# A strand-and-helix minibinder against TsaE

The starting design was an 83-residue minibinder directed at TsaE, a tRNA threonylcarbamoyladenosine biosynthesis protein from Acholeplasmataceae.

Target sequence: MIKKTHHQSETIELGKWLGHKVKNQKAVILLEGDLGAGKTTFTKGIALGYGITRNISSPTFTIMKSYQVEEKQMHHLDLYRLDEHTEDYDLEEYIQEGDLVVIEWPNQAPQLIPLEYIKVKLTYLGDENREISITSVGKSYEKLGL

Starting design: GELVFEVVNDPGLSPQEMIRNLIRQVERARAESTDPVLDQVFEDALAQLRRRLAAGDFHGAVRVFLRFPRKVLKRRREAWRAR

In silico complex, binder last:
């Protein structure tokens, strides 16, 4: 699907909708977009819809944050600054083990990307306006109606 | 409660400073835990991280640290299923 948003709160609400959609299954969500396109804002929405109450942030130099709530965990990876050391961190196994995995800048390490995923592309349209495309790859997500 | 674990790779910090940040997170999780089954999990992780700190081995420390939340979650899932 493709949606246009005109405020940060709308981007959060769309993320919340997606987070709720994946609440009861394993999911990998890839976030593509330039700096300032709203990837972390969308991730805040995803976390809220998934049931995580902690504040989501992606401070400069954070590679990864893991959030555990009851018996589930969410991994939030930001691969913008991760290149030559990717193999040293066993991130492929880490990604496979998360109940919800949200990856910003997935093209920085294409070898880490599983065969099936949800892809969210955020495009800056000026001011607070964004175009957000949500698609899926693989059979695991067909019943979600994306 | 909710637990948060974070890996930061800051070029303005030494490997030792970054490993100390990982250690502090495990220590915080231990201080908040009321599950005695996890006591050995925390102590094993801290011992391994302290060896990496002595060696200045940030990448090895990250590998140890990434496996630590897996062990905590495994125990939380076992406890959840036992209800």

The binder's first strand paired with the edge of the target's sheet, making backbone hydrogen bonds to target Ile63, Met64, Ser66 and Gln68, and the following loop rested on target Phe61. Its third helix covered target Tyr89 and Tyr94 and presented arginines to target Asp90, Glu93, Glu97 and Asp99.

All structures and effects on binding here were computed predictions, plausible perhaps, but never measured. Each mutant was compared with its parent, the best design up to that point.

## V4I + L73M

With V4I + L73M in the sequence, predicted affinity was much higher. On the strand, Ile4 kept target Tyr67 and exchanged target Arg54 for Lys65. On the helix, Met73 kept target Gln68 and Gln73 but left Glu71 and Lys72 for Ser66 and His75. A flexible, unbranched methionine may lie better across this sheet than leucine, though either edit could have supplied the gain. Both were carried forward.

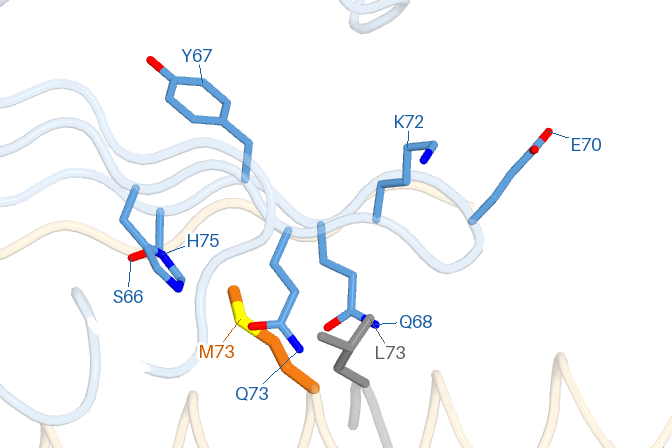
L73M beside target Ser66, Gln68, Gln73 and His75, with the old side chain gray, the new one orange and target residues blue. Dashes in these pictures mark polar contacts in a single prediction; some don't hold up in repeat predictions, and the text doesn't count them.

## N9Y + P69M + K74R

N9Y + P69M + K74R left the design a stronger binder in the model. Loop residue Tyr9 repeated the asparagine's contacts with target Phe61 and Ile63. In the helix, where Pro69 and Lys74 had only grazed the target, Met69 packed against its Met64 and Tyr94, and Arg74 formed a salt bridge with its Glu97. Removing a proline may also have steadied the helix. This mutant became the parent.

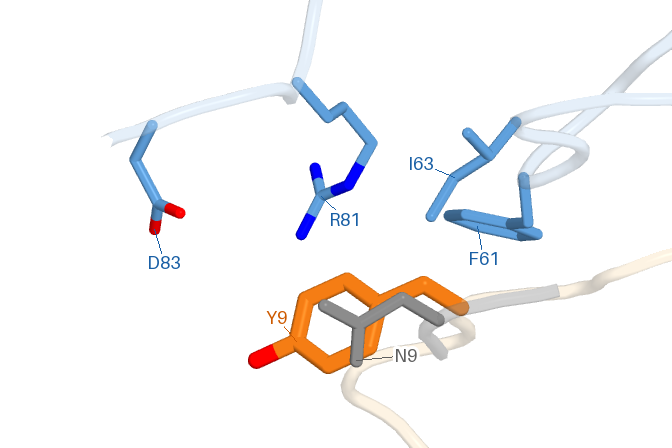
N9Y with target Phe61, Ile63, Arg81 and Asp83.

## V7L + L66D

Placed in the parent, V7L + L66D appeared strongly unfavorable to predicted binding. Leu7 preserved the strand pairing but shifted its side chain from target Ile63 to Tyr89. On the helix, Asp66 stayed against target Tyr89 and Tyr94 and hydrogen-bonded to the latter. Partly burying a charge near an acidic surface probably carried a cost.

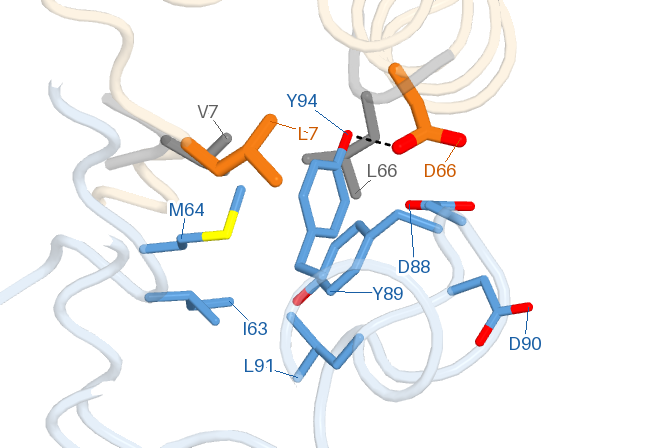
V7L and L66D with target Ile63, Met64, Tyr89 and Tyr94.

## R63L + L66W

Once R63L + L66W was introduced, computed affinity fell sharply. Leu63 still touched target Tyr89 but could not replace the arginine's salt bridge to target Asp88. Trp66 reached target Met64 and Leu91 while giving up Tyr94. The added hydrophobic bulk on the helix apparently did not repay those losses.

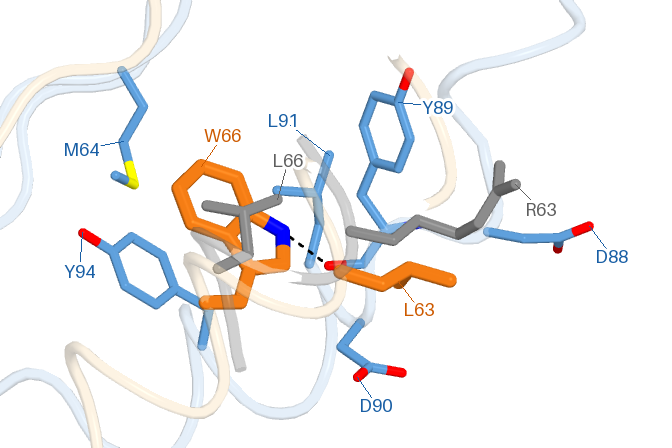
R63L and L66W with target Met64, Asp88, Tyr89, Leu91 and Tyr94.

## E2H + H59V

E2H + H59V made for a much weaker predicted binder. Near the N-terminus, His2 added target Arg54 to an existing contact with Val69. On the helix, Val59 packed against target His85, Asp88 and Tyr89, but had no polar group to retain the histidine's hydrogen bond to Tyr89. That loss may have mattered, as may the departure of binder Leu66 from the same tyrosine.

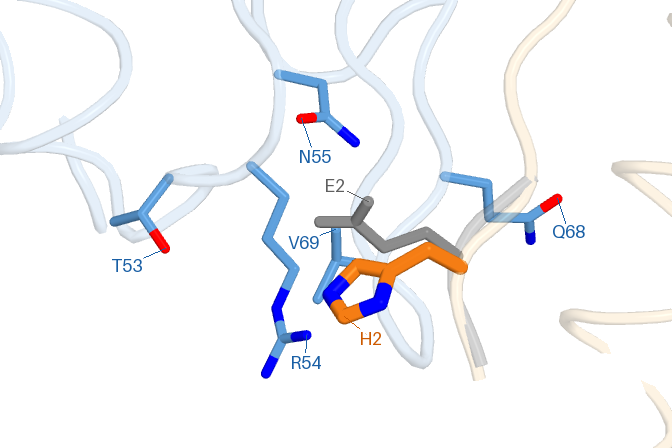
E2H with target Thr53, Arg54 and Val69.

## L66N + R67W

In the model, L66N + R67W seemed highly unfavorable to binding. Asn66 abandoned the leucine's contacts with target Tyr94 for hydrogen bonds to target Asp90 and the Asp88 backbone. Trp67 found no stable partner, where arginine had at least brushed target Tyr94. The strand also shifted, with binder Glu2 replacing Leu3 opposite target Gln68.

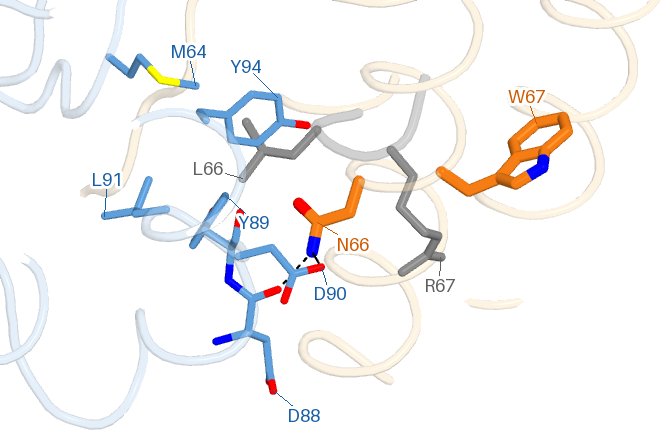
L66N and R67W with target Asp88, Tyr89, Asp90 and Tyr94.

## L66I + M73K

With L66I + M73K in place, expected affinity was far lower. Ile66 still packed against target Tyr89 and Tyr94, although the backbone hydrogen bond to the latter was gone. Lys73 gained a salt bridge to target Asp99 but left target Ser66, Gln68 and His75. A new ion pair may have been a poor exchange for methionine's coverage of the sheet.

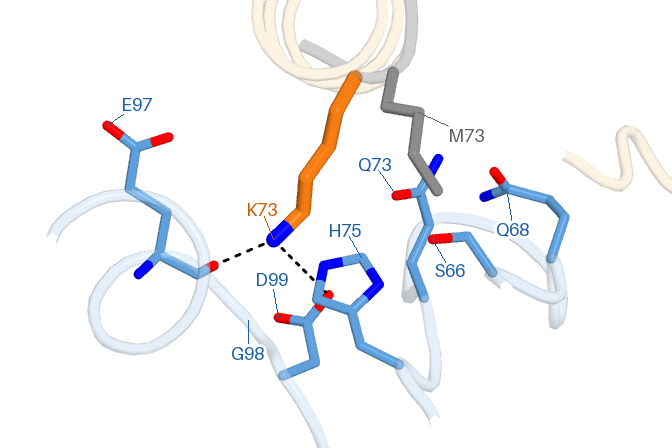
M73K with target Ser66, Gln68, Gln73, His75 and Asp99.

## R24E + L66Q

R24E + L66Q left the design a stronger predicted binder. Position 24, in the first helix, had no lasting target contact before or after. Gln66 kept the leucine's contacts with target Tyr89 and Tyr94, and added hydrogen bonds to the Tyr89 backbone and to Tyr94. Its neutral amide plausibly suited this partly polar patch, though an indirect contribution from Glu24 could not be excluded. Binder Arg70 also gained a salt bridge to target Asp90. This mutant became the parent.

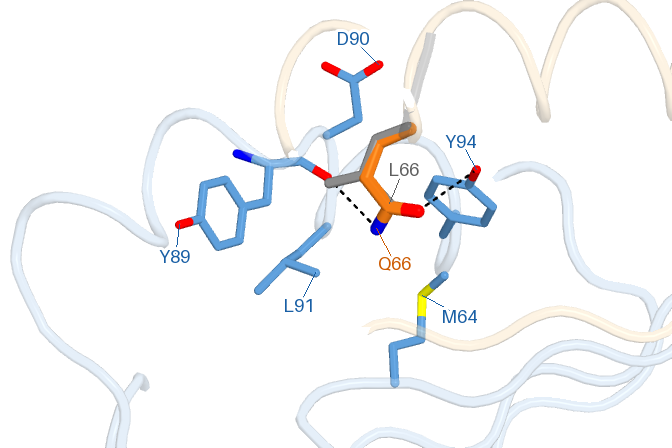
L66Q with target Tyr89, Asp90 and Tyr94.

## F5M + R74K

Added to the parent, F5M + R74K appeared unfavorable to computed binding. Met5 maintained the strand's backbone bond to target Ser66 but lost the ring's packing against target Ser66 and Tyr94. On the helix, the return to Lys74 removed the salt bridge to target Glu97. Either loss could have explained the decline.

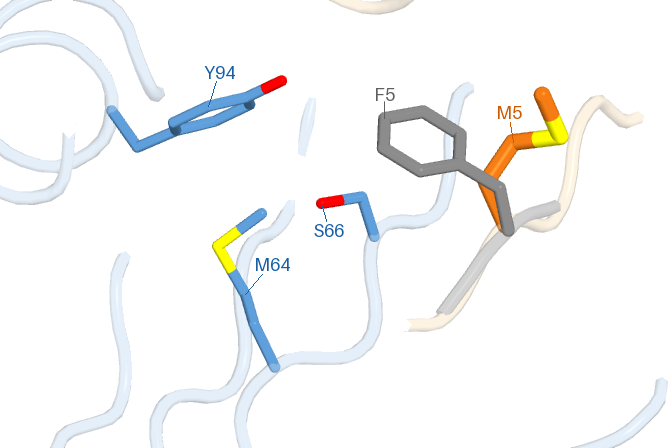
F5M with target Met64, Ser66 and Tyr94.

## L3V + D10E

Once L3V + D10E was in the sequence, modelled affinity was much lower. Val3 kept the strand's backbone bond to target Gln68, and Glu10 stayed against target Phe61 in the loop. These unchanged contacts did not explain the result, although binder Phe5 lost its packing against target Ser66 and Tyr94.

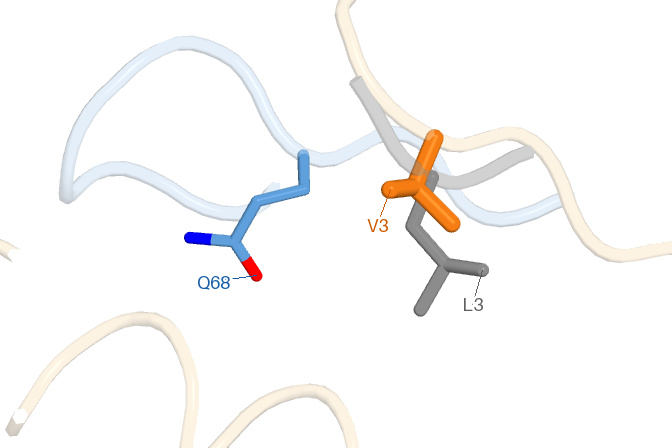
L3V with target Gln68.

## I4V + M73Q

I4V + M73Q yielded a far weaker binder in the prediction. Restored to the strand, Val4 kept target Tyr67 and traded target Asn55 for Arg54 and Lys65. The new glutamine on the helix bonded to the backbone of target Glu71 but lost methionine's contacts with target His75 and Tyr94. Those rings may prefer a nonpolar neighbor.

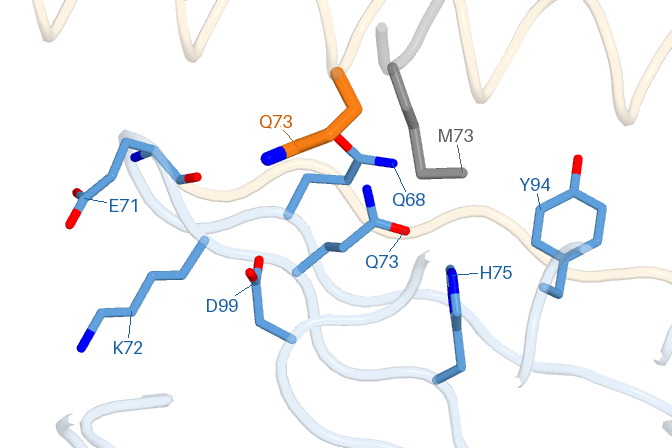
M73Q with target Gln68, Glu71, Gln73, His75 and Tyr94.

## F5R + Q66R + W80R

F5R + Q66R + W80R seemed severely unfavorable to predicted binding. The mutant could not be placed reliably on the target, so its contacts were unknown. In the parent, Phe5 and Gln66 both met target Tyr94, while Trp80 lay over target Glu70 and Glu71. Extra positive charge was presumably no substitute for that fit, even beside acidic residues.

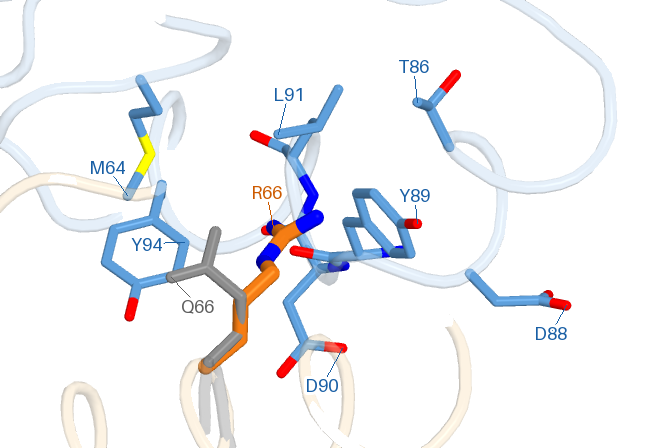
Q66R, with the mutant laid onto the parent's pose, beside target Tyr89, Asp90 and Tyr94.

## E2Y + V7T

With E2Y + V7T present, predicted affinity was lower. Tyr2 packed against target Ile52, Arg54 and Val69 and hydrogen-bonded to Thr53, but forfeited the glutamate's salt bridge to Arg54. Thr7 kept the strand pairing while losing valine's packing against target Ile63, perhaps because a hydroxyl suits that nonpolar neighbor poorly.

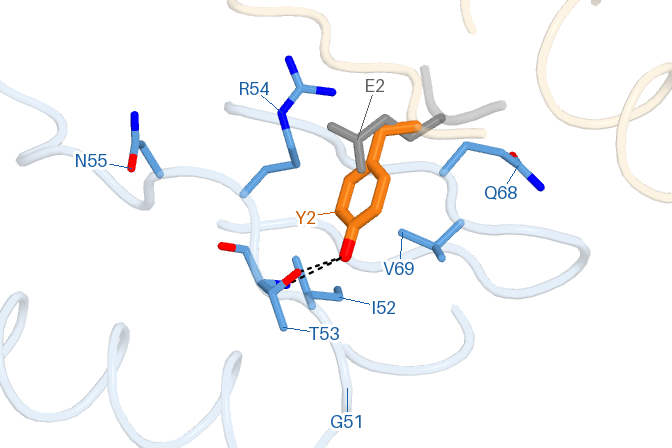
E2Y with target Ile52, Thr53, Arg54 and Val69.

## I4L + D10N + R63F

I4L + D10N + R63F left a much weaker modelled binder. Leu4 moved from target Asn55 and Tyr67 to Gln68 and paired with the Ser66 backbone, while binder Glu2 took over the backbone pairing of Leu3. This suggested a slip in strand register. Asn10 remained on target Phe61, and Phe63 rested on target Asp88, which the arginine had only skimmed.

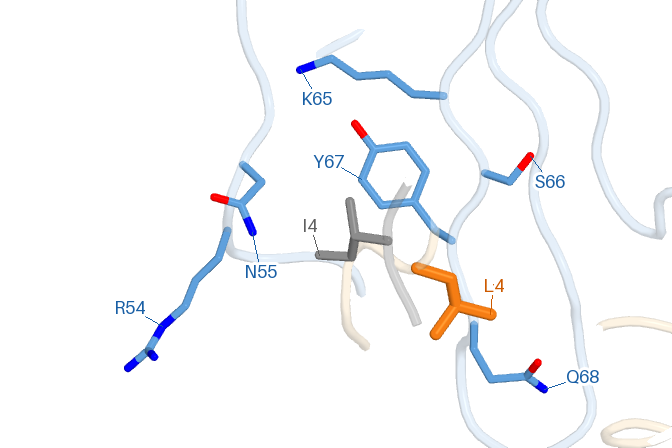
I4L with target Asn55, Ser66, Tyr67 and Gln68.

## V7Y + Y9V

In the parent, V7Y + Y9V appeared very unfavorable to computed binding. Both positions retained their backbone bonds. Tyr7 kept target Ile63 and added packing and a hydrogen bond to target Tyr89, while Val9 moved from that isoleucine to the same tyrosine. The larger ring may have disturbed the strand, since binder Ile4 lost target Asn55 and binder Phe5 lost its packing.

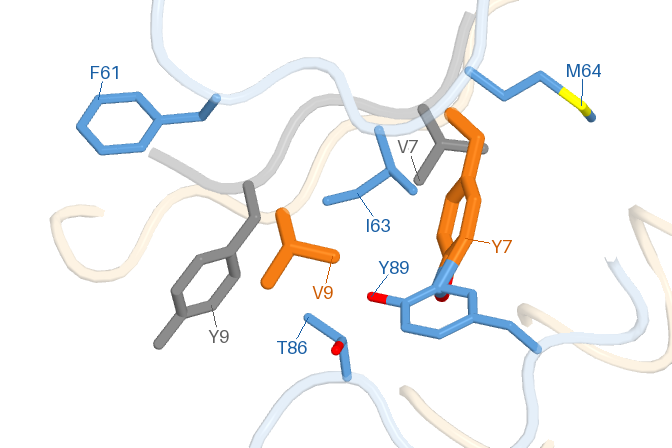
V7Y and Y9V with target Phe61, Ile63, Met64 and Tyr89.

## E2N + M73D

Once E2N + M73D was introduced, expected affinity dropped steeply. Asn2 still touched target Arg54, but without a salt bridge. Asp73 retained only target Gln73, losing Gln68, His75 and Tyr94. A short, charged side chain was probably unable to span the surface that methionine had covered.

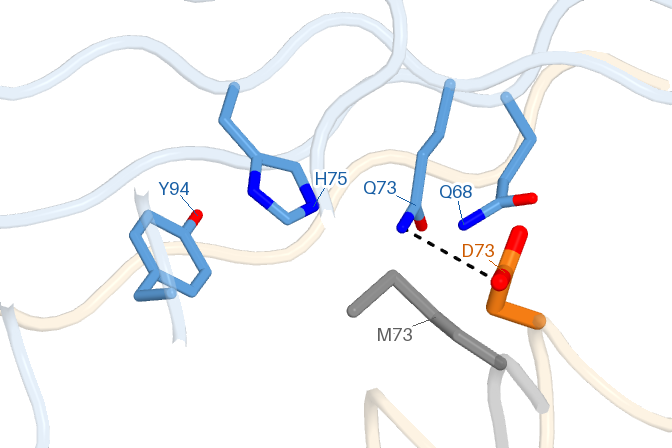
M73D with target Gln68, Gln73, His75 and Tyr94.

## P11L + W80H

P11L + W80H made the design a far weaker predicted binder. In the loop, Leu11 lost proline's contact with target Phe61 and scarcely reached target Arg81. Near the helix end, His80 stayed on target Glu70 but replaced packing against Glu71 with a hydrogen bond. A looser loop and a smaller ring could both have contributed.

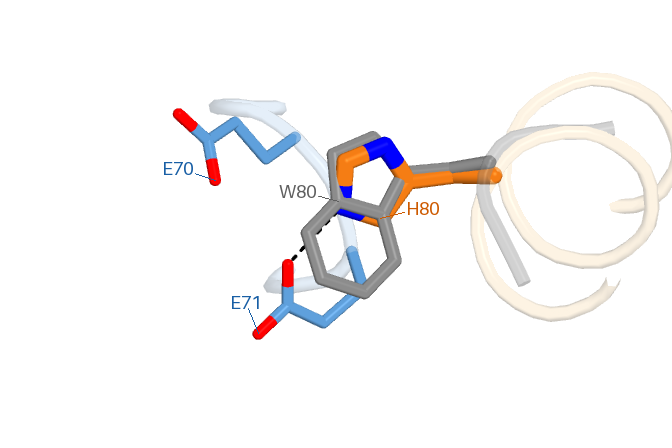
W80H with target Glu70 and Glu71.

## E2R + R77K

E2R + R77K seemed strongly unfavorable to binding in the model. Arg2 put a like charge beside target Arg54 and displaced binder Leu3 as the backbone partner of target Gln68. On the helix, Lys77 kept the salt bridge to target Asp99 but lost the contacts with target Glu71 and Gln73, suggesting that arginine had offered more than charge.

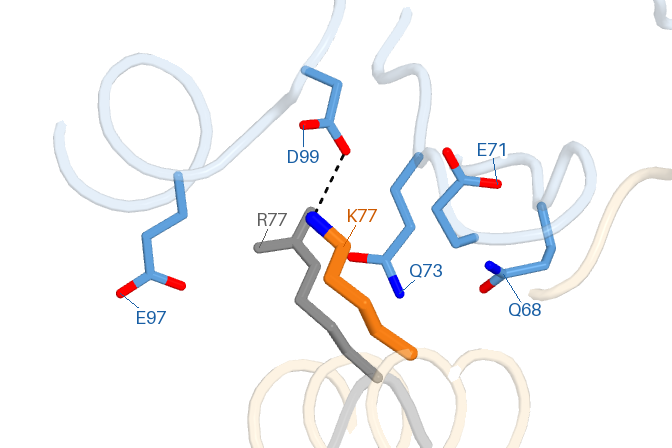
R77K with target Glu71, Gln73 and Asp99.

## The resulting design

The best design combined V4I + N9Y + R24E + L66Q + P69M + L73M + K74R. It was predicted to bind far better than the starting design, with a confidently modelled interface.

Final design: GELIFEVVYDPGLSPQEMIRNLIEQVERARAESTDPVLDQVFEDALAQLRRRLAAGDFHGAVRVFQRFMRKVMRRRREAWRAR

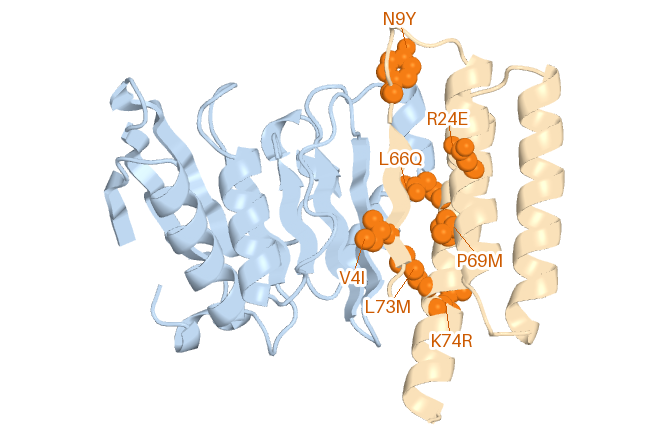
The final complex, with the target pale blue, the binder pale orange and side chains that differ from the start as orange spheres.

## What the target favored

Because edits always came in groups, preferences at single positions remained inferences. The predictions favored a binder strand held in register along target residues 61 to 68. Its preferred side chains were an acid at position 2 facing target Arg54, isoleucine at 4 on target Tyr67, an aromatic ring at 5 reaching target Tyr94, and a small nonpolar residue at 7 on target Ile63. Binder Pro11 then lay against target Phe61.

Along the helix, they favored histidine at 59 and glutamine at 66, combining packing with hydrogen bonds at the target's tyrosines, and methionine at 69 and 73. Arginines at 70, 74 and 77 matched target Asp90, Glu97 and Asp99, and binder Trp80 covered target Glu70 and Glu71.

The predictions disfavored mutants with polar or charged residues at 73, charge or a bulky ring at 66, lysine for the arginines at 74 or 77, or a shifted strand register. New contacts generally failed to help when they came at the expense of this existing fit.